# Side-chain swaps in a minibinder against NifX

The target is NifX, a nitrogen fixation protein from Frankiaceae.

Target sequence: MLKIAFATGDGSAVDQHFGWCRRFDVYEVGPQGYRLYETRELGPAEEDEEDKIASRLAAVTDCAILNVSDIGGTAAAKVIKAQIYPMKVAKGTAIDGLLTKFVDVLAGSPPPWLRKILRAHSPQEAPAWTPATTGSSASDSATSTPTTMGGTA

Starting 68-residue binder: SDDDEAEKEAIKYYKKFMKYMQFWWKKLVEGEEEGSEEEEEFERMTEEDFDELEKKLVEAFEKLEKKR

Here is the predicted structure of the unmutated complex.
Amino acid sequence: MLKIAFATGDGSAVDQHFGWCRRFDVYEVGPQGYRLYETRELGPAEEDEEDKIASRLAAVTDCAILNVSDIGGTAAAKVIKAQIYPMKVAKGTAIDGLLTKFVDVLAGSPPPWLRKILRAHSPQEAPAWTPATTGSSASDSATSTPTTMGGTA
Amino acid sequence: SDDDEAEKEAIKYYKKFMKYMQFWWKKLVEGEEEGSEEEEEFERMTEEDFDELEKKLVEAFEKLEKKR
């Protein structure tokens, strides 16, 4: 399982620049599914560049991959030094779409950079995971829709 | 100037790193390959080549910090 962060204003899409980001949604992602781990809100970006990078980095130190709409080179170098790998995605890219694709990549043959990440970021044992059931048509549970939170999701 | 050259080198490695990550993402997720010379290089890069690129990127930006 990997923790993957998404720089987001409202939790639906990646639309925040790393240095100005006020919210990271962190998911645990594996070859069998994903789950929301934590929503992390930050205060306004500090005026000093090093301070705003440090506060954002602190918010994602347990993550392996960081999805942002943009990131400056200095910030990228600092997060990469911490073994956190930034992915720049188009502003407005849907988080649930990215999560599904990460699951598929992890279930297949990961590329060299992801294999390295998997070795370095496996300090946590696989927690309980949920198949991609958040807001999507789930395969097994969609038929019964019992009275669970989120309308039987 | 020395600051300009260090900045150019750091930007070079940053761009290469981000392009490498994006290439693999597009290839695996979208199934897209253009077959360019640069993409062929990325496809042939080993984990060791990726480690070296990462180190060069970090070192280049550390040089910028020292030249302030």

The site on NifX has a hydrophobic stretch, including Ile80, Tyr85, Pro86, Met87 and Trp113, and positive charges at Lys78, Lys81, Arg115, Lys116 and Arg119. The binder meets it with helices 1 and 3.

All structures and binding outcomes here come from computation, not measurement. Each trial modifies the template, meaning the best design so far. Residues are the binder's unless assigned to the target.

## Trial 1: p.Lys19Arg + p.Glu43Ala + p.Glu54Lys

Given these swaps, the variant is expected to bind about as well as the template, which stays. Positions 19 and 43 make no steady target contact. On helix 3, Lys54 loses glutamate's salt bridge to target Lys116 but preserves its packing and its hydrogen bonds to target Gln83 and Tyr85.

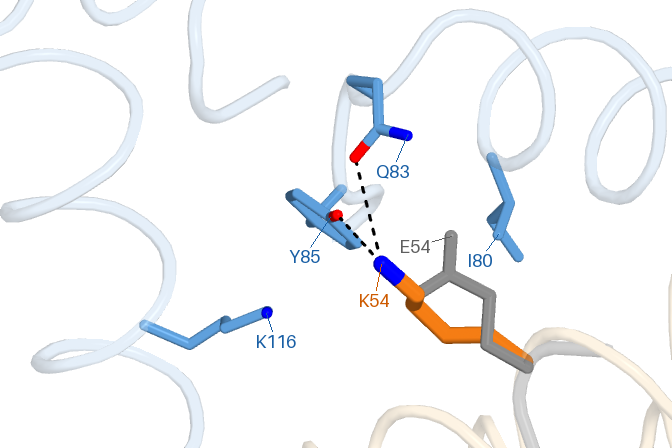
The p.Glu54Lys swap, old side chain gray and new orange, with target Ile80, Gln83, Tyr85 and Lys116 in blue. Only one of the repeated predictions is pictured each time, with dashes for its possible hydrogen bonds; the description keeps to bonds found in a majority of the models.

## Trial 2: p.Phe17Tyr + p.Trp24Thr + p.Trp25Leu

This helix 1 combination is predicted to be affinity-neutral and is not kept. Tyr17 adds a hydrogen bond to the target's Pro86 backbone, and Thr24 adds one to target Trp113. Removing the tryptophans costs packing against target Pro112 and Leu98, so gains and losses may cancel.

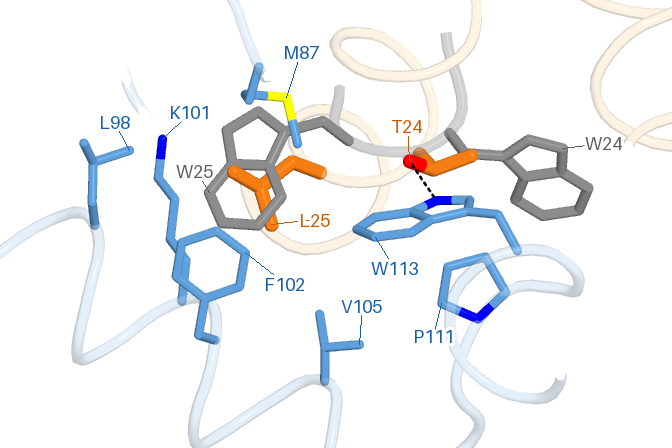
The p.Trp24Thr + p.Trp25Leu swaps with target Met87, Leu98, Pro111 and Trp113.

## Trial 3: p.Phe17Tyr + p.Trp24Ser + p.Phe61Tyr

Here the swaps raise predicted binding, and all three enter the template. Tyr17 hydrogen-bonds to the target's Pro86 backbone, while Ser24 trades tryptophan's broad packing for a hydrogen bond to target Trp113. Tyr61 covers the same surface as phenylalanine. Retaining Trp25 may explain the contrast with trial 2, but no swap is isolated.

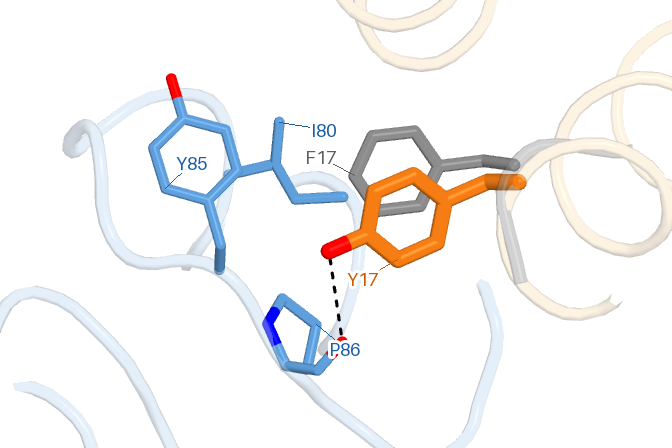
The p.Phe17Tyr swap with target Ile80, Tyr85 and Pro86.

## Trial 4: p.Tyr17Phe + p.Thr46Val + p.Glu47Tyr

This variant's computed affinity is far lower than the template's. Phe17 lacks the hydroxyl that bonded to the target backbone, and Tyr47, on helix 3, forfeits salt bridges to target Arg115 and Arg119. Loop residue Thr46 only grazed the target, so the lost polar contacts are the likelier cause.

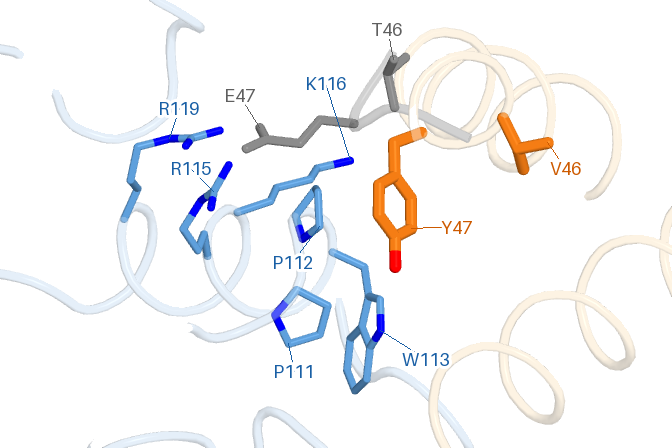
The p.Thr46Val + p.Glu47Tyr swaps with target Pro112, Arg115 and Arg119.

## Trial 5: p.Val58Glu

Once p.Val58Glu is introduced, modelled binding becomes much weaker. Valine on helix 3 rests against target Ile80 and Lys81, which glutamate hardly touches. No salt bridge forms despite the nearby lysine, suggesting that this spot needs nonpolar packing.

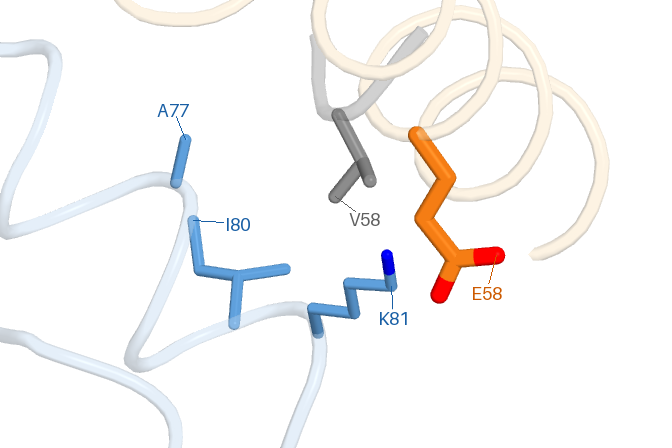
The p.Val58Glu swap with target Ala77, Ile80 and Lys81.

## Trial 6: p.Tyr17Ile

Given p.Tyr17Ile, binding is expected to fall far short of the template's. Isoleucine still reaches target Ile80 but neither packs against nor bonds to target Pro86. Nearby Tyr14 also loses its hydrogen bond to the target's Ile71 backbone. A short, branched side chain apparently cannot replace the ring and hydroxyl.

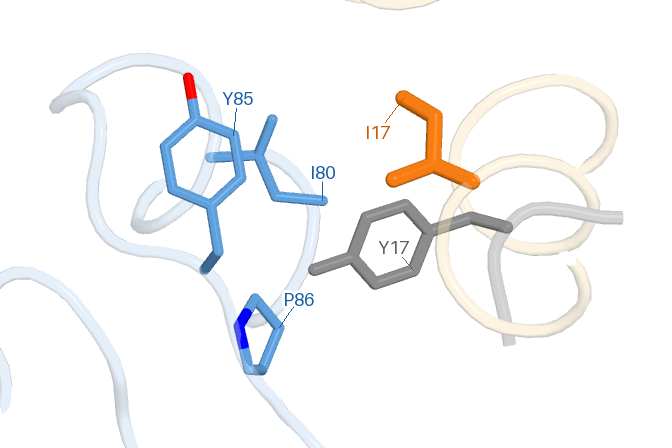
The p.Tyr17Ile swap with target Ile80, Tyr85 and Pro86.

## Trial 7: p.Tyr17Phe + p.Glu54Met + p.Leu57Tyr

This set is predicted to be strongly affinity-reducing. Phe17 and Met54 keep their packing but shed their polar bonds to target Pro86, Gln83, Tyr85 and Lys116. Tyr57 gains a hydrogen bond to the target's Gly73 backbone, which seemingly cannot compensate.

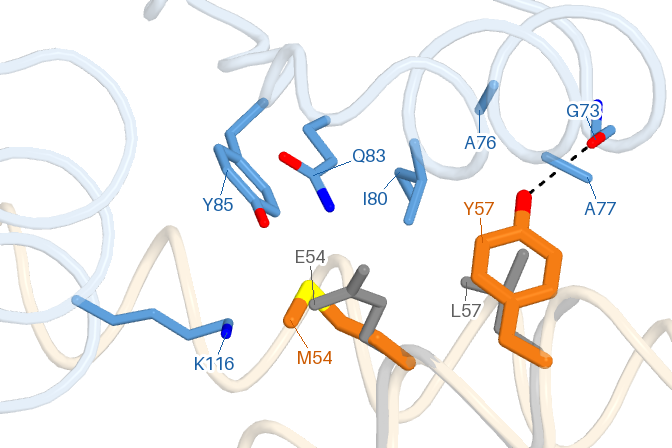
The p.Glu54Met + p.Leu57Tyr swaps with target Gly73, Ile80, Tyr85 and Lys116.

## Trial 8: p.Phe50Met

Here p.Phe50Met keeps predicted binding steady, and the template retains phenylalanine. Methionine on helix 3 lies against the same target residues, Tyr85, Trp113 and Lys116, so hydrophobic bulk may matter more here than an aromatic ring.

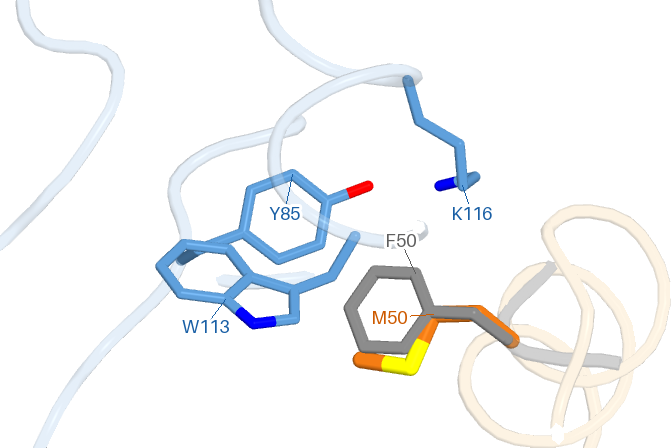
The p.Phe50Met swap with target Tyr85, Trp113 and Lys116.

## Trial 9: p.Glu47Pro + p.Glu54Asp + p.Glu65Asp

This variant's computed affinity is similar to the template's, and it is set aside. Pro47 keeps its packing but loses both salt bridges. Asp54 holds the bridge to target Lys116 without glutamate's hydrogen bonds, and Asp65 loses the bridge to target Lys78. The bridges from position 47 thus appear dispensable, at least in this combination.

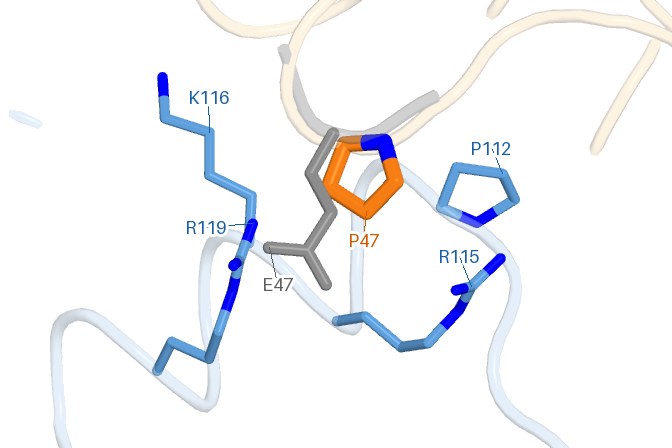
The p.Glu47Pro swap with target Pro112, Arg115 and Arg119.

## Trial 10: p.Glu54Trp

With p.Glu54Trp in place, the design becomes a weaker binder in the prediction. Tryptophan lies against target Ile80, Tyr85 and Lys116 but makes none of glutamate's polar bonds. Extra bulk seems a poor substitute for hydrogen bonding or charge pairing here.

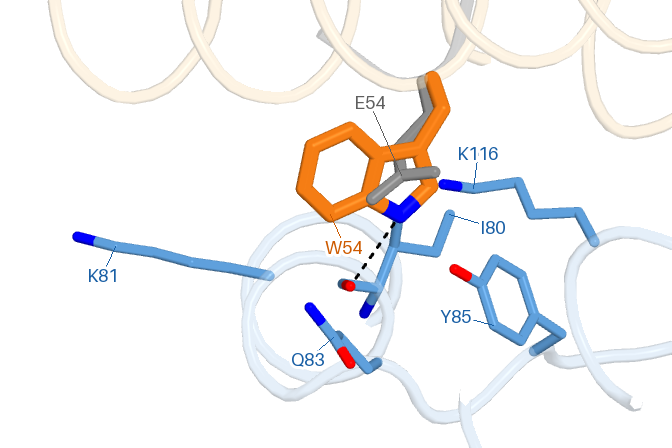
The p.Glu54Trp swap with target Ile80, Gln83, Tyr85 and Lys116.

## Trial 11: p.Glu47Ser + p.Asp51Lys + p.Glu62Tyr

Given these swaps, the variant is expected to bind far less well than the template. Helix 3 loses three acids and their salt bridges to target Arg115, Arg119, Lys116 and Lys81. Tyr17 also loses its hydrogen bond. Removing so much negative charge opposite a basic surface, while adding a lysine, plausibly contributes.

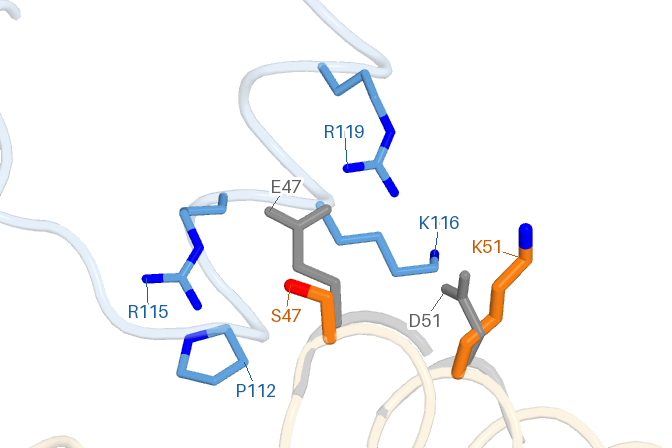
The p.Glu47Ser + p.Asp51Lys swaps with target Arg115, Lys116 and Arg119.

## Trial 12: p.Leu28Ala + p.Glu32Lys + p.Lys55Arg

This trio is predicted to be affinity-enhancing and joins the template. The smaller Ala28 on helix 1 still touches target Val105 and Pro111, while Trp25 exchanges target Leu98 for Val105. Positions 32 and 55 have no lasting target contact. Alanine may give Trp25 room, though the credit cannot be divided.

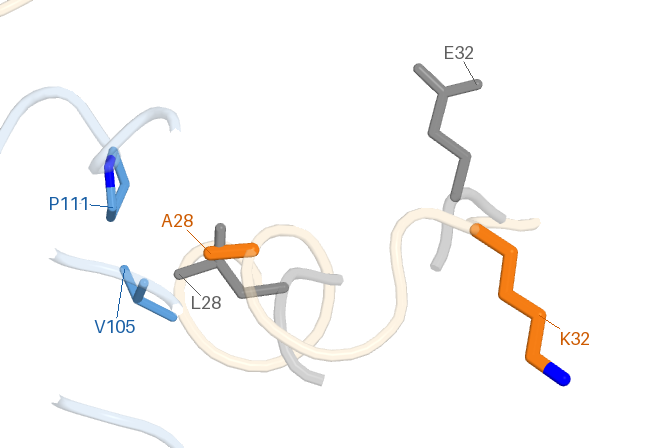
The p.Leu28Ala + p.Glu32Lys swaps with target Val105 and Pro111.

## Trial 13: p.Tyr17Met + p.Met21Trp + p.Glu54Gln

Here the swaps sharply lower predicted binding. Met17 loses hold of target Pro86, Trp21 contacts target Tyr85 instead of Met87, and Gln54 retains only its packing against target Ile80. Any of these changes around the target's strand could be responsible.

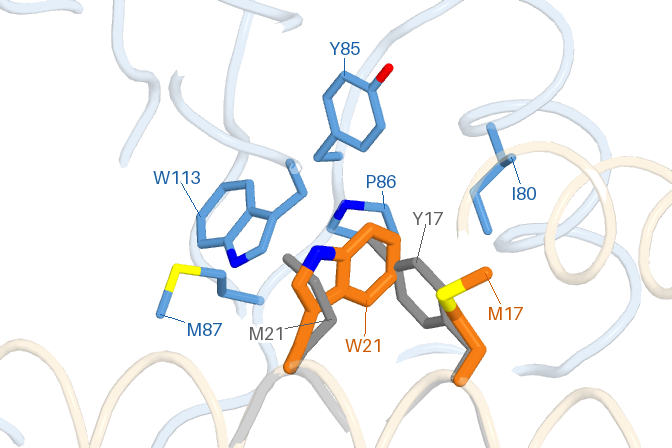
The p.Tyr17Met + p.Met21Trp swaps with target Tyr85, Pro86, Met87 and Trp113.

## Trial 14: p.Tyr17Trp + p.Tyr20Phe + p.Ala28Leu

This variant's modelled affinity is much lower than the template's. Trp17 packs broadly but lacks the hydrogen bond to target Pro86, and Phe20 loses contact with target Trp113. With Leu28 restored, Trp25 returns to its earlier contacts. The two missing hydroxyls may matter, but neither is tested alone.

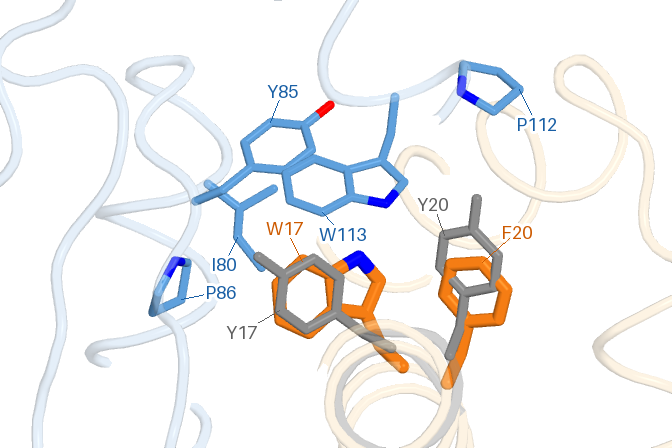
The p.Tyr17Trp + p.Tyr20Phe swaps with target Ile80, Pro86 and Trp113.

## Trial 15: p.Glu54Lys

Once p.Glu54Lys is introduced alone, predicted binding tightens, and the swap is carried forward. Lysine keeps the packing against target Ile80 and Tyr85 and the hydrogen bond to the latter, a role suited to its long stem and polar tip. Yet it replaces a salt bridge with a like charge near target Lys116, so the contacts do not readily explain the gain. In trial 1, both the template and the accompanying swaps differed.

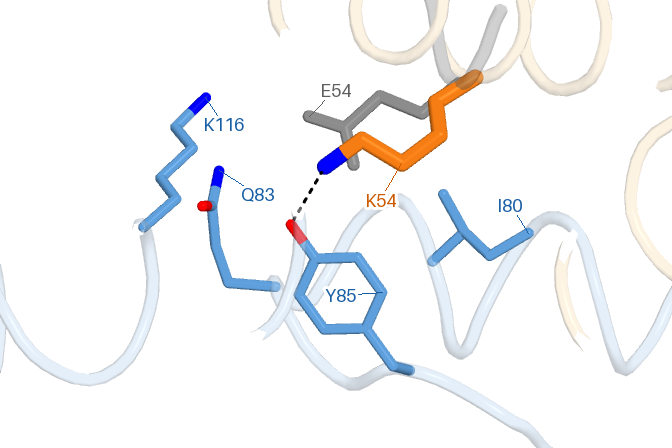
The p.Glu54Lys swap with target Ile80, Tyr85 and Lys116.

## Trial 16: p.Ala6Leu + p.Glu43Ala + p.Lys67Ala

Given these swaps, the variant is expected to surpass the template in binding, and it takes its place. The positions lie on helices 1, 2 and 3, and none steadily touches the target before or after. The contacts offer no explanation.

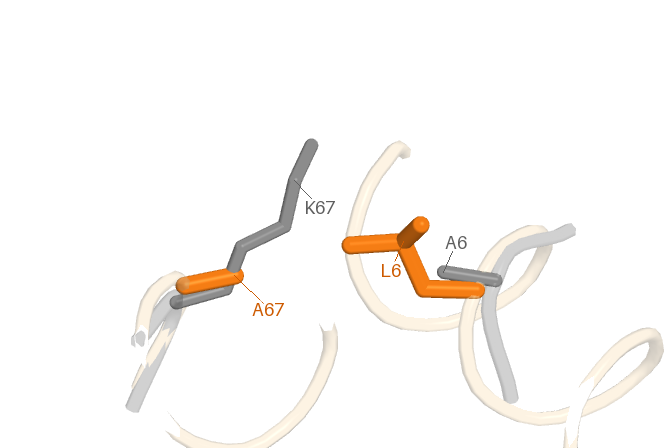
The p.Ala6Leu + p.Lys67Ala swaps, with no target residue close enough to draw.

## Trial 17: p.Ser1Gln + p.Trp25Met + p.Val29Ala

These swaps are computed to be affinity-neutral and are not adopted. Met25 keeps tryptophan's partners and adds target Trp113, Ala29 still meets target Lys101, and position 1 stays off the interface. A flexible hydrophobic side chain seems adequate at position 25.

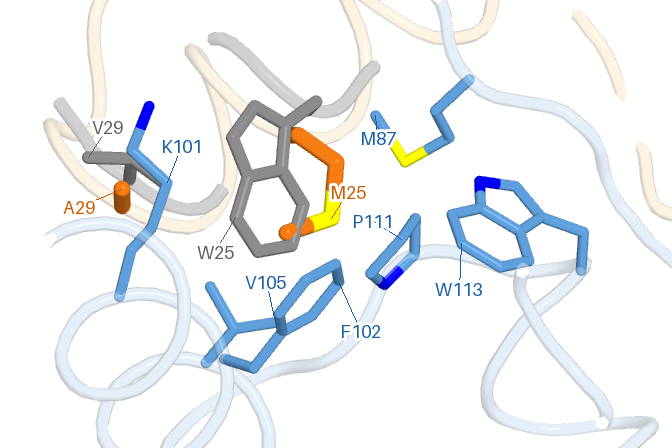
The p.Trp25Met + p.Val29Ala swaps with target Met87, Lys101, Phe102 and Trp113.

## Trial 18: p.Lys26Arg

Here p.Lys26Arg leaves predicted binding about level, so the template stands. The swap preserves the charge on helix 1, and neither side chain steadily engages the target.

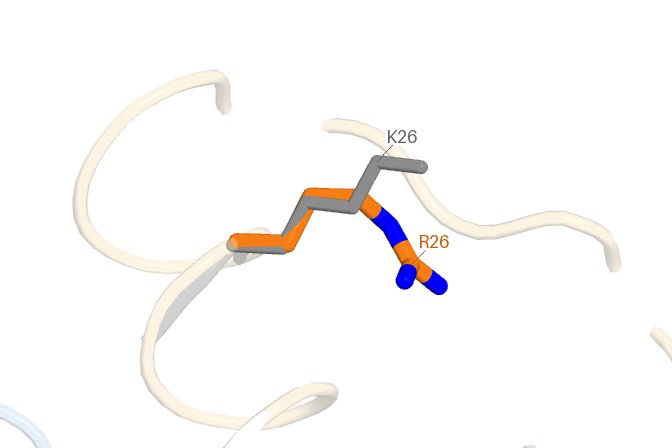
The p.Lys26Arg swap, with no target residue near enough to show.

## The final design

The best design carries the swaps from trials 3, 12, 15 and 16. It is predicted to bind far better than the starting design, with a confidently modelled interface.

Final sequence: SDDDELEKEAIKYYKKYMKYMQFSWKKAVEGKEEGSEEEEEFARMTEEDFDELKRKLVEAYEKLEKAR

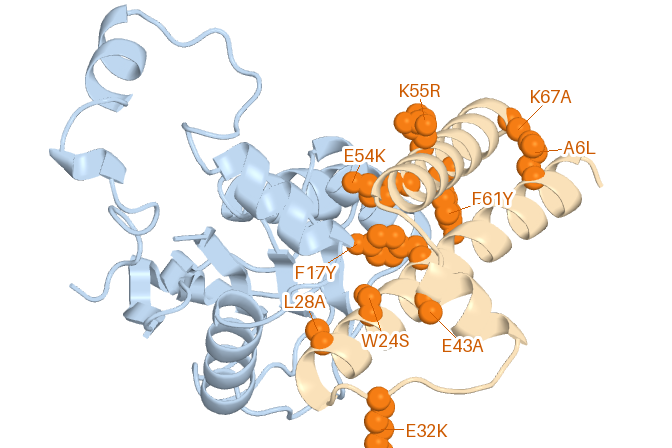
The final complex, with the target pale blue, the binder pale orange and side chains that differ from the start as orange spheres.

## What NifX wants from a binder

On helix 1, the predictions favor tyrosine at position 17, with its ring against target Ile80 and Pro86 and its hydroxyl bonded to the backbone. Every variant replacing it fares far worse, although only isoleucine is tested alone. Tyr14, Tyr20 and Met21 supply further packing. Small Ser24 and Ala28, each adopted in combination, flank a large hydrophobic residue at 25.

On helix 3, they favor nonpolar packing from Leu57, Val58 and phenylalanine or methionine at 50, with an aromatic ring retained at 61. Position 54 does best with lysine, which both packs against and hydrogen-bonds to target Tyr85. Acids at 47, 51, 62 and 65 pair with the target's basic residues, though some of those bridges appear expendable.

The predictions argue against glutamate at 58, tryptophan at 54 and stripping several interface acids at once.